# Side-chain replacements in an antibody Fv modelled against a stress-response A/B barrel protein

The target is a stress-response A/B barrel domain-containing protein from *Pseudohaliea rubra*, or possibly one domain of it.

Target sequence: MALLLARVRALADEVPGVVSIKAGDNITDRAQGYSHGIIVTLADREALRTYLEHPEHVALGSLLRVHCDVLALDFVDAGS

Starting antibody Fv: VH: EVQLVESGGGLVQPKGSLKLSCAASGFTFSDHSMNWVRQAPGKGLEWVARILIKLLNYATYYADSVKDRFTISRDDSQSMLYLQMNNLKTEDTAMYYCVRNVRKEEIRSPGNFFLYWGQGTLVTVSA VL: DIQMTQSTSSLSASLGDRVTISCRASQDISNFLNWYQQKPDGTVKVLIYYTSHLHSGVPSRFSGSGSGTDYSLTISNLEQEDIATYFCQQVKSFPPTFGGGTKLEIK

Predicted structure:
């Protein structure tokens, strides 16, 4: 699992429009059994599409779905 | 101080082969994706090839103009980047630059650009 | 592939002038645009990334703007050291592509 998270973090340097990627172990019992978290911050909605369609992201997403139960949420920060 | 030093350029005949090298220093080479960019005499810049880090399986990408003729590779233990050029054409005549991409930890924004450039090595393909 | 066009290949200006260099993309590049400076000796450096972000150590007389398909680099208070060729580059989609360059000369 640590290797997969490191590969996800490495995407920040390959995919245009990524501001940051943070990934790590869950540290509380509030996540309904999910063991890890990934936060991707993107410049805008076009950057989101570029990220989701990027070959390296598609490859990693496939590996994650084989090994993990994945929940994804995409949103715009409402506090601007 | 980051340094990128290209070598291996020279005069070669069409359909010939040449291997370029780039010696890297002043940074952890294995942490960075690397590129070749070229500039034909009196012309603009053209991205040629990119090789990713080991963590991303050393994935490679090529410009259509060089695909299947050029091979990018790296040796992380010696901090070396390579470009094997086969079946060379006169339109491959250019200054070839070794180029390091920026990493997000080096900036505070969604930038993606070529941060460090070598001095270049000249390849001339002429009959 | 996204084509980048710098319609002005050569530009001549006086010291102290304000100069604007244009760059047009063949499709929307969503501000994924960089500007590079190539000095006469061949040395290449990034000036501006993501349309308007000034790279560390670049003088504040350089600025970038634009959106969609149309972008520009502005140099205010032109100095002798600004003699160079300026290239735009898109990084919205693979492959990254450059404009043809605009050569700036001081008259």
């Amino acid at each position: 699992m640590a290797l997969l998270l490191a590969r996800v973090r490495a995407l920040a340097d390959e995919v245009p429009g990524v501001v940051s990627i943070k990934a790590g172990d869950n540290i509380t019992d509030r996540a309904q059994g999910y063991s890890h978290g990934i936060i991707v911050t993107l410049a805008d909605r076009e950057a989101l599409r570029t990220y989701l369609e990027h070959p390296e992201h598609v490859a990693l997403g496939s590996l994650l779905r084989v090994h993990c139960d994945v929940l994804a949420l995409d949103f715009v920060d409402a506090g601007s | 101080e980051v340094q990128l030093v290209e070598s291996g350029g020279g005069l070669v005949q069409p359909k010939g082969s040449l291997k370029l090298s780039c010696a890297a220093s002043g940074f952890t080479f294995s942490d960075h994706s690397m590129n070749w960019v070229r500039q034909a005499p009196g012309k603009g810049l053209e991205w040629v090839a990119r090789i990713l880090i080991k963590l991303l399986n050393y994935a490679t990408y090529y410009a259509d103009s060089v695909k299947d003729r050029f091979t990018i590779s790296r040796d992380d233990s010696q901090s070396m980047l390579y470009l094997q050029m086969n079946n060379l054409k006169t339109e491959d005549t250019a200054m070839y630059y070794c180029v390091r991409n920026v990493r997000k930890e080096e900036i505070r924004s969604p930038g993606n650009f070529f941060l460090y450039w070598g001095q270049g090595t000249l390849v001339t393909v002429s009959a | 592939d996204i084509q980048m066009t710098q319609s002005t290949s050569s530009l001549s200006a006086s010291l102290g002038d304000r100069v604007t260099i244009s760059c047009r993309a063949s499709q929307d590049i969503s501000n994924f645009l960089n500007w590079y400076q190539q000095k006469p000796d061949g040395t290449v450096k990034v000036l501006i990334y993501y349309t308007s972000h000034l790279h560390s150590g670049v003088p504040s007389r350089f600025s970038g703007s634009g959106s969609g398909t149309d972008y520009s680099l502005t140099i205010s208070n032109l100095e002798q050291e600004d003699i160079a060729t300026y290239f735009c580059q898109q990084v919205k989609s693979f492959p990254p592509t450059f404009g043809g360059g605009t050569k700036l000369e001081i008259k």

The site spans a helix carrying Arg7, Asp13 and Glu14, the following loop through Pro16 and Gly17, and a strand at Val19. It extends to a second stretch from Ala43 to Glu56.

All structures and binding effects here are predictions from computer-built interfaces, not measurements. Numbering is sequential along each chain. Antibody residues are labelled heavy or light, and all others belong to the target. Each trial is compared with the parent, the best design up to that point.

## Trial 1

Heavy K104W + light V91M is predicted to bind more weakly than the starting design. In CDR-H3, heavy Trp104 lies against Val19, Ser20 and Ile21 but lacks the lysine's hydrogen bond to the Ala12 backbone. Light Met91, like the valine, only grazes the Pro16 loop, and heavy Tyr61 loses its hydrogen bond to Glu56. The lost polar contacts may outweigh the added packing, and the pair is dropped.

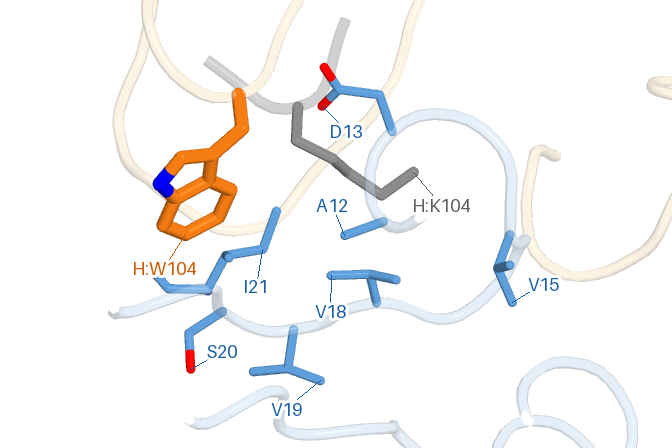
Heavy K104W near target Ala12, Asp13 and Val19 to Ile21, with the old side chain gray, the new one orange and target residues blue. Throughout, dashed lines are the polar contacts of just the one model drawn; the text counts only contacts that most of the models share.

## Trial 2

Heavy N112I leaves predicted affinity about the same. The CDR-H3 asparagine has no persistent target contact, whereas isoleucine rests against Glu14, Val15 and Pro16. Heavy Pro110 gains a backbone hydrogen bond with Gly17, while heavy Lys104 loses its bond to Ala12. Gains and losses may cancel, and the parent stays.

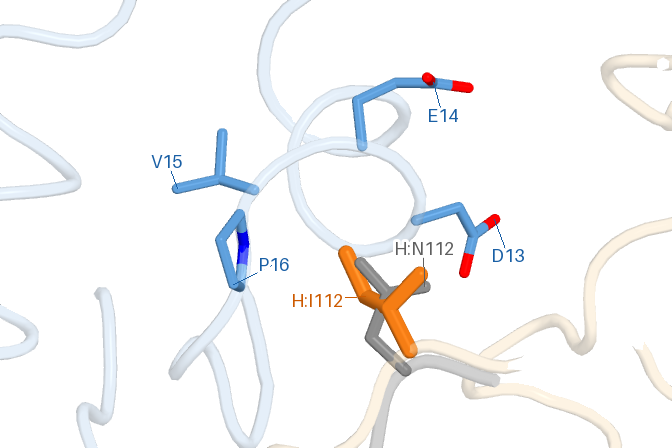
Heavy N112I beside target Asp13, Glu14, Val15 and Pro16.

## Trial 3

With heavy L55E + light F32Y, the modelled interaction gets weaker. Heavy Leu55 in CDR-H2 covers Ala6 and Arg7, with a backbone hydrogen bond to the arginine. Glutamate keeps only the Ala6 contact and forms no salt bridge with Arg7. Light Tyr32 adds Pro16 packing and a hydrogen bond to the Gly17 backbone. Losing the hold on the helix is a plausible cause, although the effects are not separated. Neither replacement is kept.

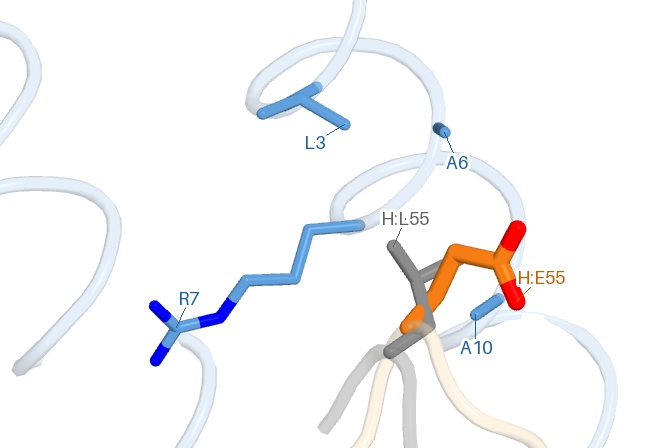
Heavy L55E beside target Leu3, Ala6, Arg7 and Ala10.

## Trial 4

Light F32P is expected to enhance affinity. In CDR-L1, the phenylalanine lies on Gly17, whereas proline meets Pro16. Heavy Asn112 now touches Pro16 too and hydrogen-bonds to the Glu14 backbone, and heavy Tyr61 reaches Pro55, although heavy Lys104 loses its Ala12 bond. The compact ring may let the target loop settle closer to both chains. This design becomes the parent.

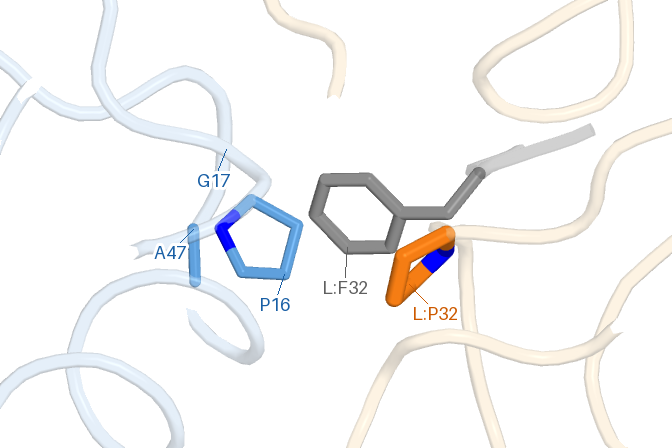
Light F32P near target Pro16, Gly17 and Ala47.

## Trial 5

Heavy P110Y + light N31F comes out ahead in the prediction. Heavy Tyr110 retains the proline's contacts with Gly17 and Ala43 and extends to Val19. Light Phe31 trades a hydrogen bond to Asp44 for packing against Asp44 and Glu46. Heavy Asn112 and light Lys92 gain hydrogen bonds to the backbones of Asp13 and Glu46, respectively, while heavy Lys104 loses one to Val18. Broad aromatic rings may cover these surfaces better, but neither can be credited alone. Both enter the new parent.

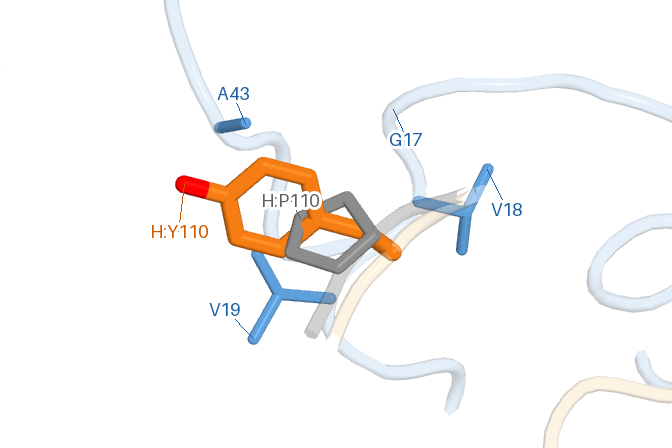
Heavy P110Y near target Gly17, Val18, Val19 and Ala43.

## Trial 6

Predicted affinity is lower with light K92L. The CDR-L3 lysine hydrogen-bonds to Thr50 and the Glu46 backbone. Leucine still lies against Thr50, but its side chain cannot donate hydrogen bonds, which probably explains the decline. A potentially repulsive approach of light Asp28 to Glu46 disappears, but so does light Phe94's contact with Pro55. The lysine stays.

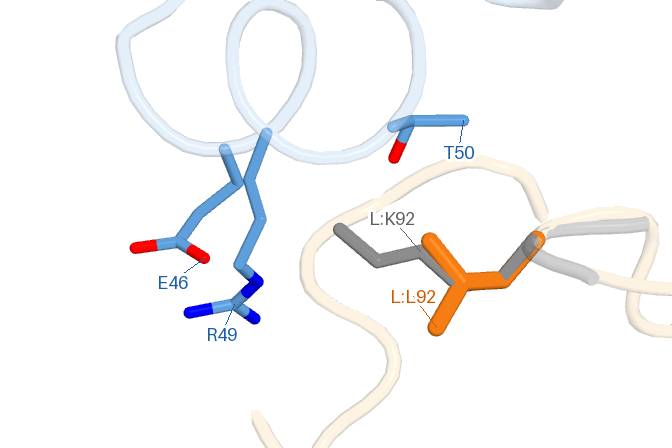
Light K92L beside target Glu46, Arg49 and Thr50.

## Trial 7

Heavy S33N is expected to reduce affinity. Serine and asparagine both hydrogen-bond to Glu14 from CDR-H1, so the local contact does not explain the result. The larger side chain may disturb the fit, since heavy Asn57 loses its hydrogen bond to Arg7 and heavy Asn112 its bond to Asp13. Serine is retained.

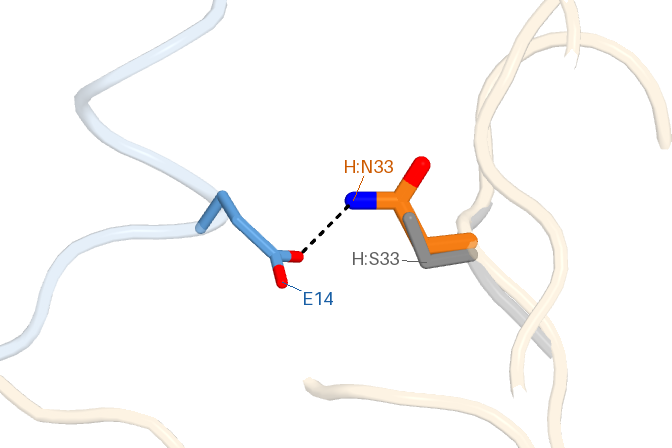
Heavy S33N beside target Glu14.

## Trial 8

The modelled interaction gets much weaker with heavy V102L. This CDR-H3 valine only brushes Asp13, and leucine makes no lasting contact. Heavy Asn112 and light Lys92 lose their hydrogen bonds to the Asp13 and Glu46 backbones. Direct contacts hardly account for so large an effect, so the β-branched valine may support the loop's shape. It is kept.

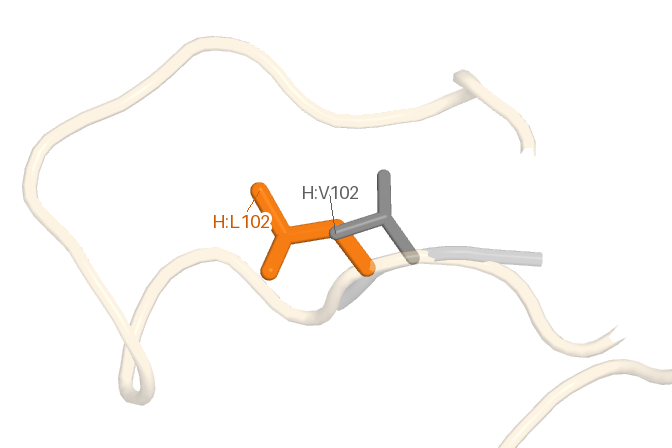
Heavy V102L, with no target residue close enough to be drawn.

## Trial 9

Light F94S falls behind the parent in the prediction. The CDR-L3 phenylalanine rests on Pro55, a favorable type of ring-to-ring contact. Serine no longer engages the target, and no other contact changes, pointing to lost packing as the cause. The replacement is discarded.

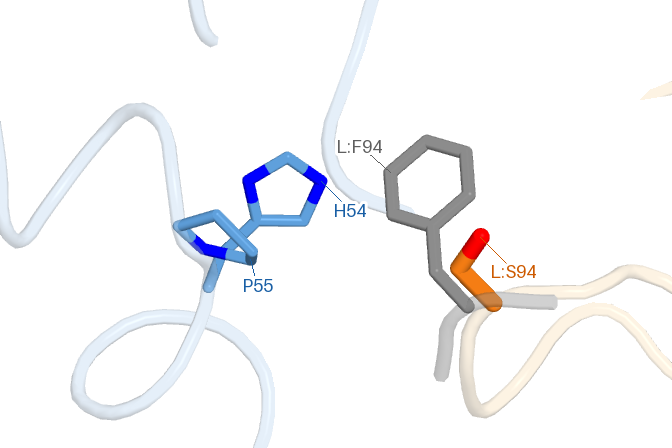
Light F94S near target His54 and Pro55.

## Trial 10

Light F31M + light K92P is predicted to bind far more weakly. Light Met31 only skims Asp44, giving up the ring's packing on Asp44 and Glu46. Light Pro92 loses the hydrogen bonds to Glu46 and Thr50, and heavy Tyr110 leaves Gly17. Both replacements loosen contact around Glu46, so either or both could be responsible. The parent is unchanged.

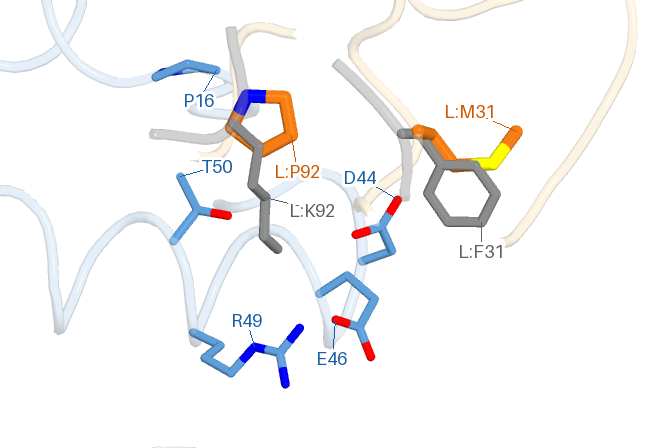
Light F31M + light K92P near target Pro16, Asp44, Glu46 and Thr50.

## Trial 11

Heavy L52A is expected to reduce affinity sharply. The CDR-H2 leucine sits against Glu14 and Glu56, whose side chains offer nonpolar carbon despite their charged tips. Alanine reaches neither and probably leaves a gap, for which a new contact between heavy Leu56 and Glu14 seems a poor substitute. Leucine remains.

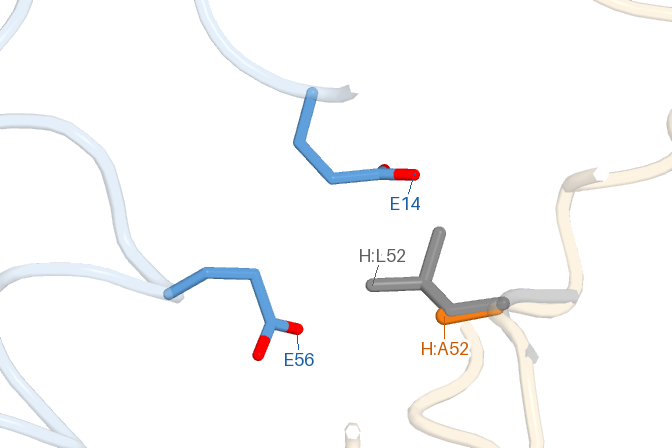
Heavy L52A near target Glu14 and Glu56.

## Trial 12

For heavy Y110R + light P32R, predicted affinity is much lower. Heavy Arg110 loses the tyrosine's contacts with Gly17, Val19 and Ala43, and light Arg32 leaves Pro16 to graze Ala43. Hydrogen bonds to Arg7 and Val19 also disappear. Although the site is acidic, this patch is largely nonpolar and probably suits long, charged side chains poorly. The pair, whose effects are not separated, is dropped.

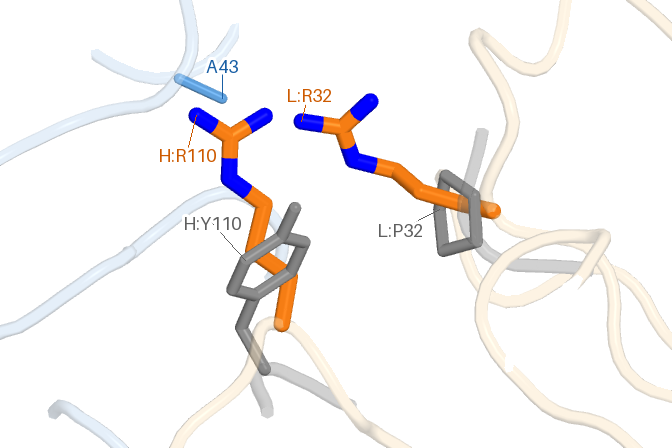
Heavy Y110R + light P32R near target Ala43, with the parent overlaid on the new pose.

## Trial 13

Heavy S33Q comes out far behind in the prediction. Glutamine loses the serine's hydrogen bond and makes only glancing contact with Asp13 and Glu14. Heavy Tyr61 and light Phe94 both lose Pro55. Together with the asparagine result, this suggests little room for a longer side chain, so serine stays.

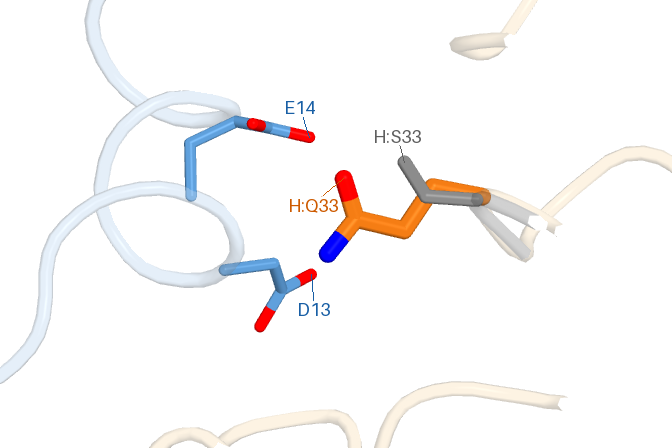
Heavy S33Q near target Asp13 and Glu14.

## Trial 14

With heavy L52Y, the antibody is predicted to bind more weakly. Tyrosine contacts Glu14 and Glu56 as leucine does, but the salt bridge from heavy Arg50 to Glu14 is lost. Alanine appears too small here, while tyrosine may crowd the neighboring charge pair. The parent keeps leucine.

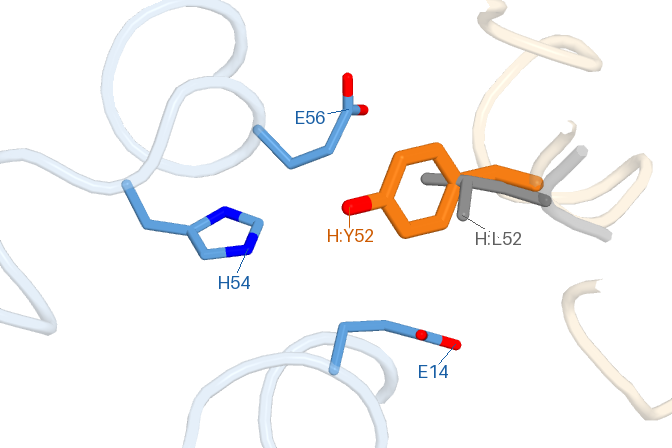
Heavy L52Y among target Glu14, His54 and Glu56.

## Trial 15

Heavy R103G + light Y50T makes the modelled interaction far weaker. Heavy Gly103 cannot reproduce the arginine's packing and salt bridge with Asp13. In CDR-L2, light Thr50 loses the tyrosine's packing on Pro16, Gly17 and Ala43 and its hydrogen bond to Asp44. Each removes substantial contact, so their shares are unknown. Neither is carried forward.

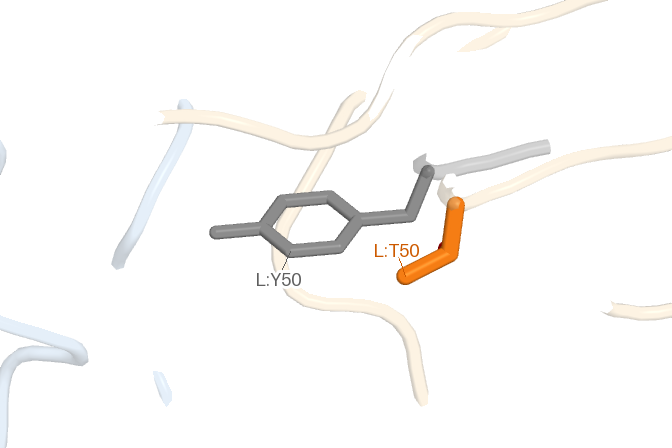
Light Y50T, with the parent overlaid on the new pose and no target residue close enough to be drawn.

## Trial 16

Predicted affinity is far lower with heavy L55R + light K92S. Heavy Arg55 lies along Ala6, Arg7 and Ala10, but loses the backbone hydrogen bond to Arg7 and brings a like charge near it. Light Ser92 still hydrogen-bonds to Thr50 but no longer to Glu46. Either change could contribute, and the parent stands.

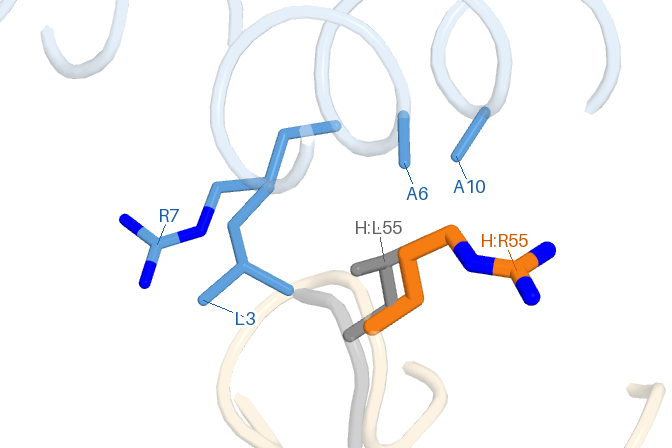
Heavy L55R beside target Leu3, Ala6, Arg7 and Ala10.

## Best design and target preferences

The best design comes from trial 5 and carries heavy P110Y + light N31F + light F32P. It is predicted to bind much more tightly than the starting Fv, with a confidently modelled interface.

Final sequences: VH: EVQLVESGGGLVQPKGSLKLSCAASGFTFSDHSMNWVRQAPGKGLEWVARILIKLLNYATYYADSVKDRFTISRDDSQSMLYLQMNNLKTEDTAMYYCVRNVRKEEIRSYGNFFLYWGQGTLVTVSA VL: DIQMTQSTSSLSASLGDRVTISCRASQDISFPLNWYQQKPDGTVKVLIYYTSHLHSGVPSRFSGSGSGTDYSLTISNLEQEDIATYFCQQVKSFPPTFGGGTKLEIK

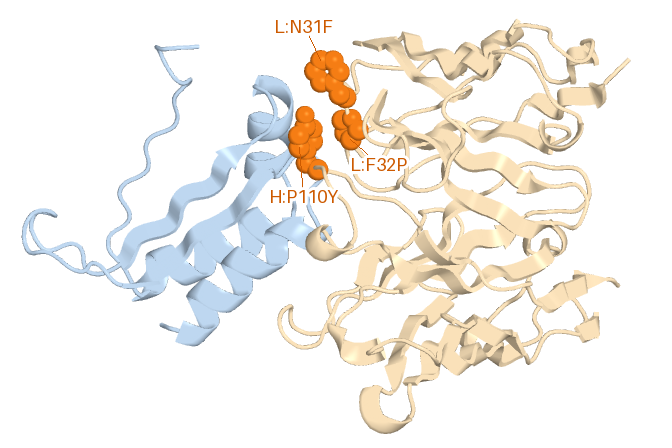
The final complex, with the target pale blue, the antibody pale orange and side chains that differ from the start as orange spheres.

Around the target's Pro16 loop and the neighboring Val19 to Glu46 surface, the predictions favor a compact proline at light 32 and aromatic rings at heavy 110, light 31 and light 50, though these aromatics are tested only in pairs of replacements. Pro55 is better served by phenylalanine than serine at light 94.

At Glu14, the predictions favor a small hydrogen-bonding serine at heavy 33 and a medium-sized leucine at heavy 52, which leaves the heavy Arg50 salt bridge intact. Heavy Arg103 pairs with Asp13, heavy Leu55 covers Ala6 and Arg7, and light Lys92 donates hydrogen bonds to Thr50 and the Glu46 backbone. Valine is preferred to leucine at heavy 102 despite minimal contact.

The predictions disfavor enlarging heavy 33, making heavy 52 much smaller or larger, and removing the donor at light 92. Less directly, they also argue against charged side chains at heavy 55, heavy 110 and light 32.